# Mutating a nanobody against a bacterial DUF59 protein

A loop tyrosine near the C-terminus of the target, a bacterial DUF59 domain-containing protein, sits where CDR2 and CDR3 of this nanobody meet its surface, and both loops touch it. All structures and binding effects described here are computed, not measured.

Target sequence: MATKEEIMEALKNVYDPEIMINIVDLGLVYDVEVDEENKTVTVKYSLTAPGCPLSHIIDAEIQKYAAQVEGIEHVETELVWEPMWNPSMMSDEAKLTLGYDV

Starting nanobody: QVQLVESGGGLVQAGGSLRLSCAASGRTPLPPVMGWYRQAPGKQRELVAAIDVLGYTNYGDFVKGRFTISRGNAKNTVYLQMNSLSVEDTAVYYCAATTFVESWESQFEEETMDYWGQGTQVTVSS

Numbering is sequential along each chain and follows no antibody scheme. The tyrosine is target Y100. Every mutation is in the binder and is made on the working design, meaning the best one so far.

## Step 1: V101I

Binder V101, in CDR3, rests against target Y100 and forms backbone-to-backbone hydrogen bonds with target G99 and D101. With isoleucine, predicted affinity decreases. No reliable complex emerges, so it is only an inference that the extra carbon crowds this close backbone pairing.

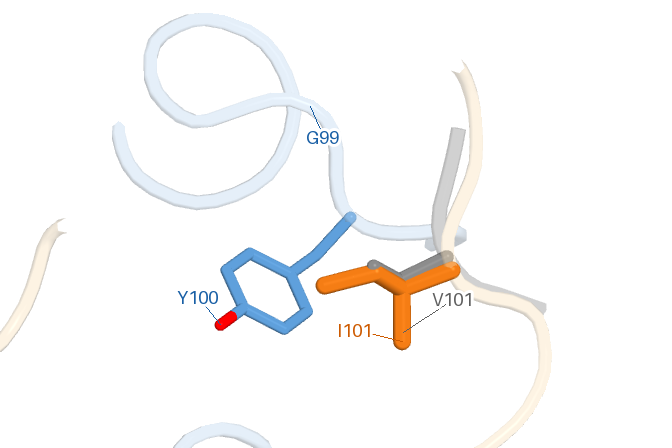
V101I overlaid on the earlier pose near target G99 and Y100, with the old side chain gray, the new one orange and target residues blue. Only one of the repeated predictions is pictured each time, with dashes for its possible hydrogen bonds; only those that persist from model to model count as bonds in the text.

## Step 2: W104V

The indole of CDR3 residue W104 lies against target N86, P87 and Y100. Valine is disfavored by the calculation, and the binder's placement becomes uncertain. A short, branched side chain probably cannot span the two target segments that tryptophan joins.

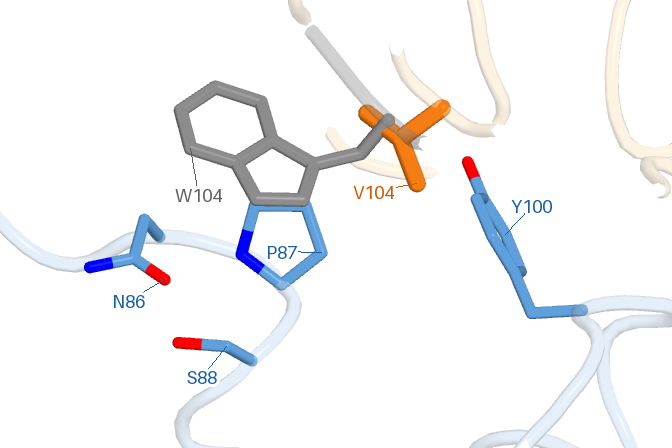
W104V beside target N86, P87, S88 and Y100.

## Step 3: Q107V

Binder Q107, also in CDR3, hydrogen-bonds to target Y100. The predicted effect of valine is negative. The model settles on no dependable arrangement, but valine has no polar side-chain group, so losing that bond is a plausible cost.

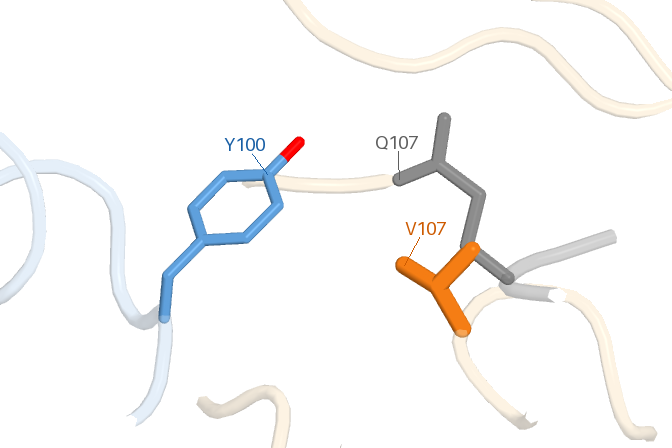
Q107V beside target Y100.

## Step 4: E102P

CDR3 residue E102 only grazes target D101. Proline is predicted to diminish binding and leaves the docking unresolved. It removes a backbone NH and restricts the chain, which may distort the neighboring V101 backbone where it pairs with the target.

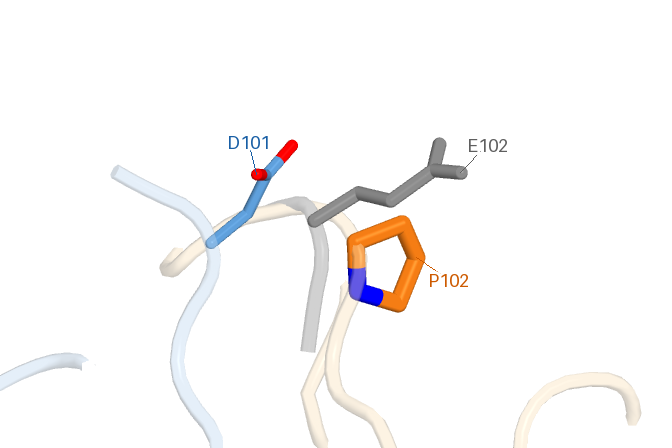
E102P near target D101.

## Step 5: P32W

In CDR1, binder P32 sits against target G99. The modelled interaction gets weaker with tryptophan, and no trustworthy binding mode is found. The indole may be too large for this spot, or CDR1 may need the rigidity of proline.

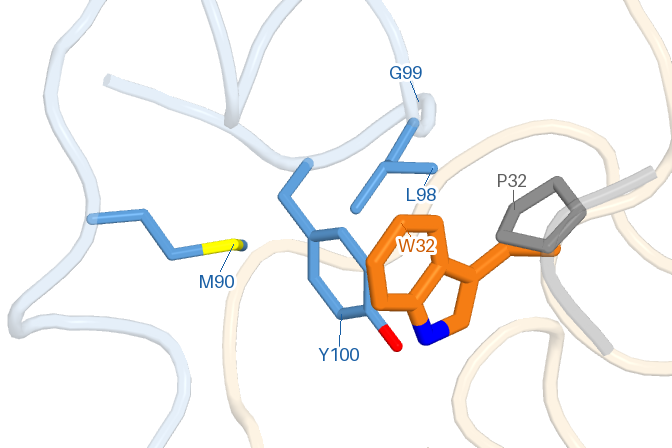
P32W overlaid on the earlier pose, with target M90, L98, G99 and Y100.

## Step 6: L54Y

Binder L54, in CDR2, nestles among target I19, W85, P87 and Y100. The calculation disfavors tyrosine and cannot place the variant reliably. This pocket is largely hydrophobic, so burying a hydroxyl without a good partner could be expensive.

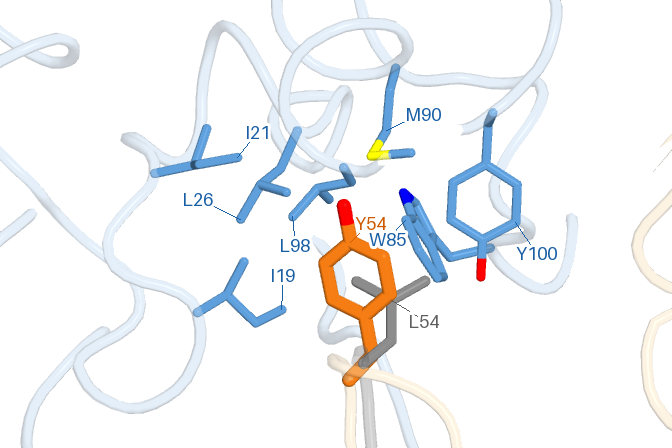
L54Y overlaid on the earlier pose, with target I19, I21, L26, W85, M90, L98 and Y100.

## Step 7: V53T

CDR2 residue V53 touches target L98. On changing it to threonine, predicted affinity decreases, with no well-defined complex. The two side chains have nearly the same shape, which suggests that a hydroxyl suits this nonpolar setting less than a methyl does. The starting nanobody is still the working design.

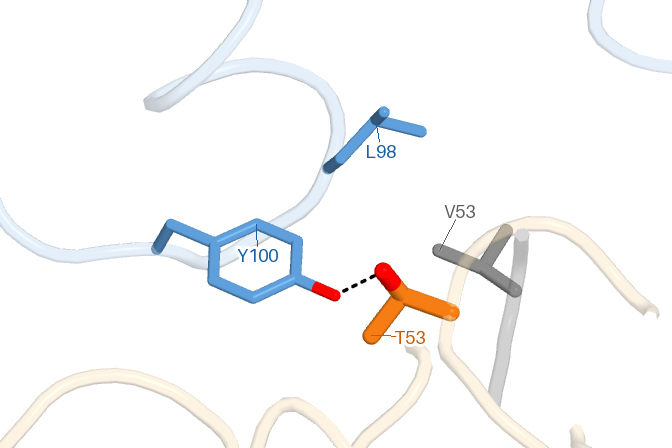
V53T near target L98 and Y100.

## Step 8: Y56V

Binder Y56, in CDR2, hydrogen-bonds to the backbone of target T48 and leans on T48 and W85. Valine is favored by the calculation, and Y56V enters the working design.

V56 itself only brushes those two residues. However, binder L54 gains a backbone hydrogen bond to target T48, along with packing against T48 and M90. The benefit therefore seems indirect: removing the tyrosine may let CDR2 seat its leucine more closely.

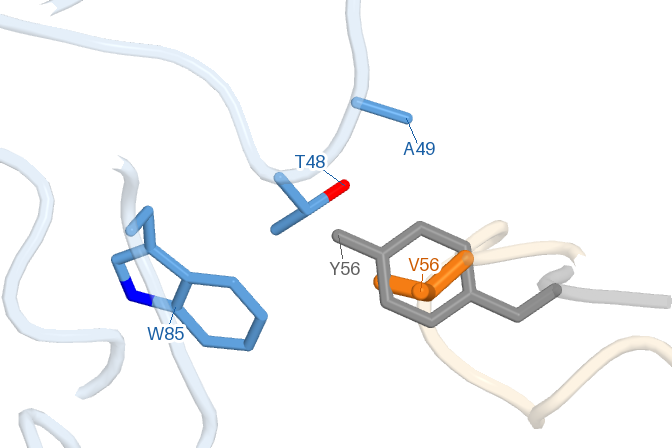
Y56V with target T48, A49 and W85.

## Step 9: E102K

This mutation reverses the charge of binder E102, which has only glancing contact with target D101. Predicted affinity is essentially unchanged, so glutamate stays. Lysine makes the same marginal contact, probably too loose for the opposite charges to help.

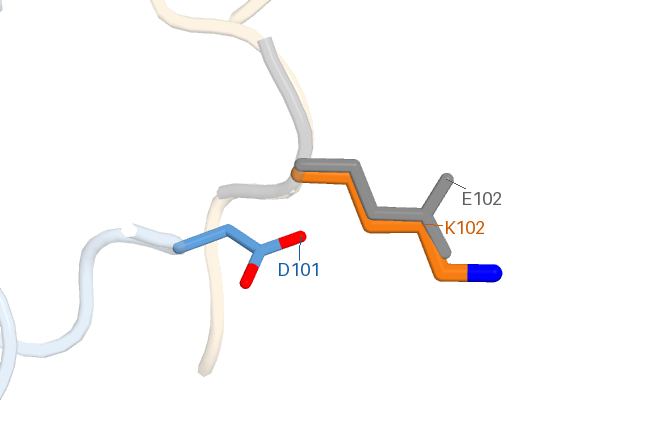
E102K near target D101.

## Step 10: V101A

Alanine trims binder V101, which contacts target Y100 and pairs with the backbone of G99 and D101. The predicted effect is negative.

The binder shifts, and A101 touches target P87 and Y100 without the backbone pairing. Binder R27 gains a hydrogen bond to the target G99 backbone and a salt bridge with D101, while binder P29 meets G99. Binder L54 loses its bond to target T48 and its packing with M90 and Y100. The new contacts apparently fail to repay those losses.

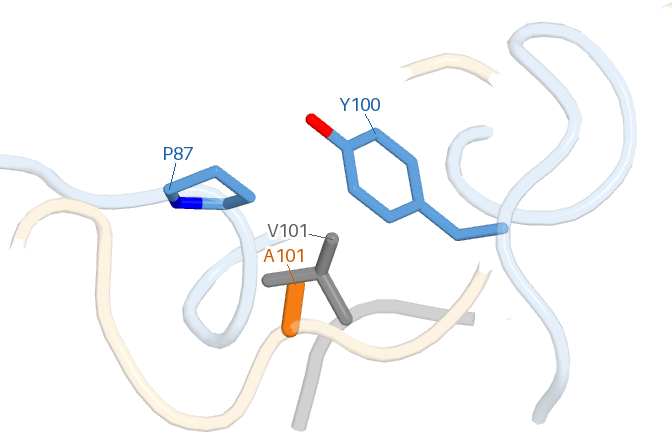
V101A with target P87 and Y100, the old binder overlaid on the new pose.

## Step 11: V53M

Here the valine that meets target L98 becomes a longer, flexible methionine. The modelled interaction gets much weaker, and the bound geometry is uncertain. Taken with the threonine result, this suggests that binder position 53 needs compactness as well as nonpolar character.

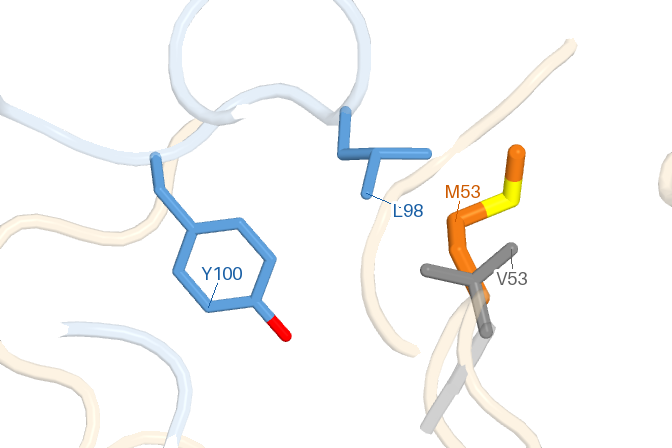
V53M near target L98 and Y100.

## Step 12: Q107P

Proline replaces binder Q107, the hydrogen-bond partner of target Y100. It is strongly disfavored by the calculation, which yields no convincing complex. Like valine, proline lacks the side-chain amide, and it may also bend CDR3 out of shape.

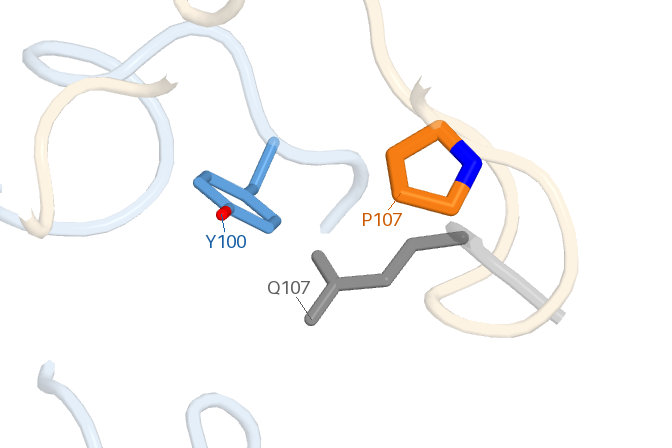
Q107P beside target Y100.

## Step 13: W104Y

Binder W104, which covers target N86, P87 and Y100, is exchanged for another aromatic residue. Predicted affinity decreases sharply, with no reliable placement to inspect. Since valine also loses here, the breadth and shape of the indole probably matter more than simply having a ring.

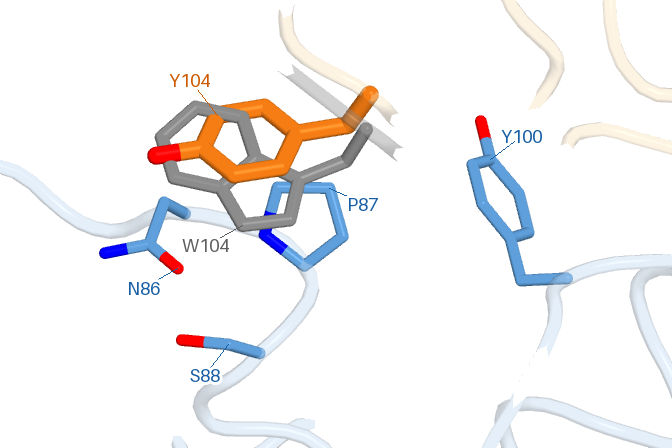
W104Y beside target N86, P87, S88 and Y100.

## Step 14: L54F

In the working design, L54 contacts target I19, T48, W85, M90, L98 and Y100, and has a backbone hydrogen bond to T48. Phenylalanine is predicted to boost binding greatly, making L54F/Y56V the working design.

F54 keeps all of these interactions and also reaches target P87, although binder V53 loses touch with L98. The ring likely fills the hydrophobic pocket more completely. Tyrosine's earlier loss may reflect its hydroxyl, but it was tested with Y56 still present, so the comparison does not isolate that group.

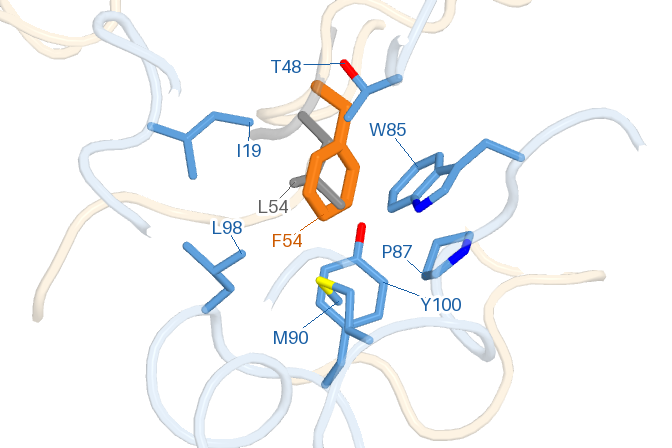
L54F among target I19, T48, W85, P87, M90, L98 and Y100.

## Step 15: E102K

With F54 in place, binder E102 still just skims target D101. Lysine leaves the modelled interaction about as strong as before and is not kept. Its contact remains slight, again suggesting that charge matters little at this position.

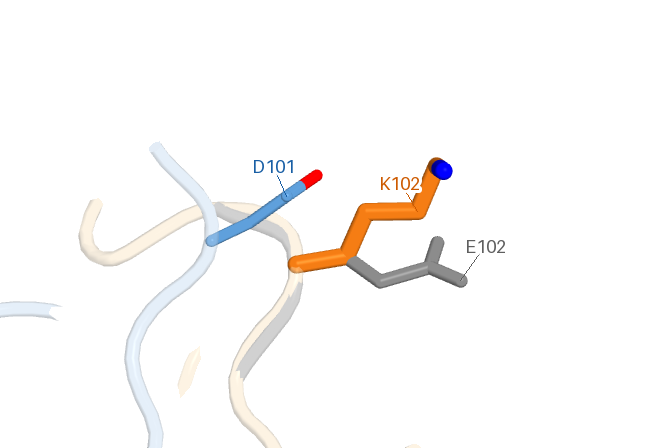
E102K beside target D101.

## Step 16: V101A

Binder V101 retains its backbone bonds to target G99 and D101 and its contact with Y100 in the L54F/Y56V design. Alanine is predicted to diminish binding severely.

This time A101 preserves both the backbone pairing and the Y100 contact, so the contacts alone do not explain the drop. Valine may bury more surface, or its branching may help hold the backbone in an extended shape.

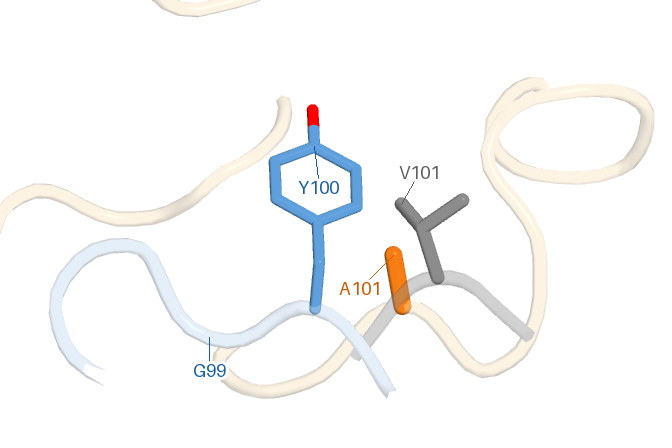
V101A with target G99 and Y100.

## Step 17: F54S

Serine replaces binder F54, whose neighbors are target I19, T48, W85, P87, M90, L98 and Y100. The predicted effect is strongly negative, and no credible docking is obtained. A small polar side chain would presumably leave the hydrophobic pocket mostly empty.

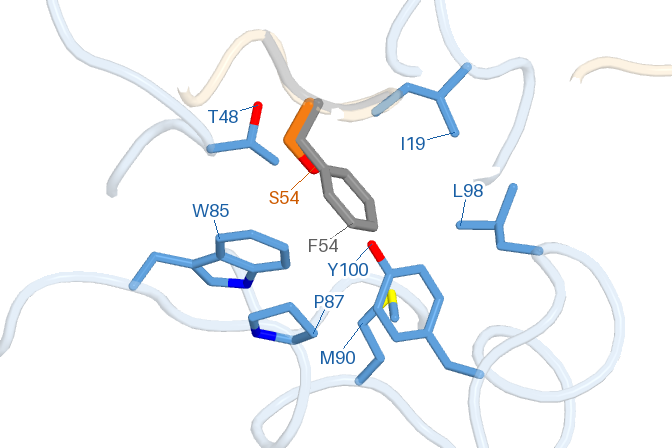
F54S overlaid on the earlier pose, with target I19, T48, W85, P87, M90, L98 and Y100.

## Step 18: V56W

Binder V56 now makes only faint contact with target T48 and A49. With tryptophan, predicted affinity increases, and the mutation is kept.

W56 hydrogen-bonds to the backbone of target T48 and lies along W85, N86 and P87, while binder F54 gives up its own backbone bond to T48. The broader packing probably accounts for the gain. Valine's earlier advantage over tyrosine thus need not mean that small is best here: how each side chain fits alongside residue 54 may matter more.

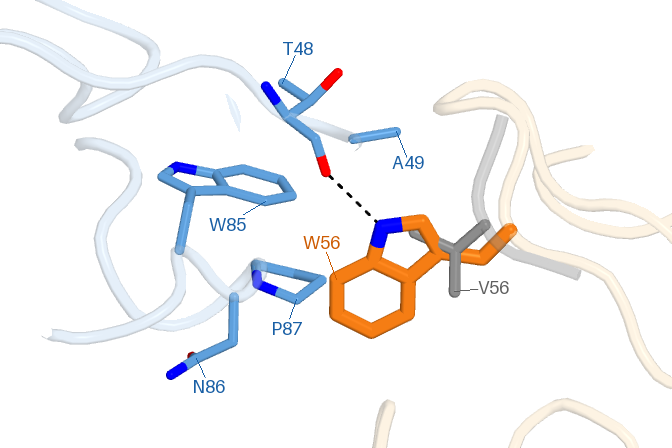
V56W with target T48, A49, W85, N86 and P87.

## The final design: L54F/Y56W

The best design overall carries L54F/Y56W. The calculation favors it strongly over the starting nanobody, and its interface is predicted with confidence.

Final sequence: QVQLVESGGGLVQAGGSLRLSCAASGRTPLPPVMGWYRQAPGKQRELVAAIDVFGWTNYGDFVKGRFTISRGNAKNTVYLQMNSLSVEDTAVYYCAATTFVESWESQFEEETMDYWGQGTQVTVSS

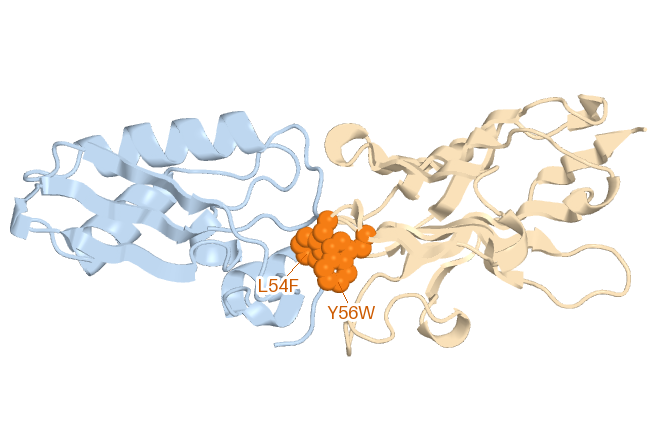
The final complex, with the target pale blue, the binder pale orange and the L54F/Y56W side chains as orange spheres.

## What this target wants from a binder

The predictions favor an aromatic CDR2. Phenylalanine at binder position 54 occupies the pocket lined by target I19, T48, W85, P87, M90, L98 and Y100. Tryptophan at 56 covers target W85 through P87 and bonds to the T48 backbone. Compact nonpolar residues are preferred nearby, with binder V53 against target L98 and binder P32 against G99 and Y100 in the final model.

In CDR3, the predictions favor keeping the residues around target Y100: valine at 101 for packing and backbone pairing, tryptophan at 104 to reach across to target N86 and P87, and glutamine at 107 for its hydrogen bond. Binder F100 also touches target G99 and D101, and framework N73 bonds to the backbone of target E18, but neither position is tested.

The calculations argue against hydroxyl-bearing residues at 53 or 54, extra bulk at 32 or 53, resizing 101, shrinking 104, removing the amide at 107, and proline at 102. Reversing the charge at 102 brings no predicted benefit.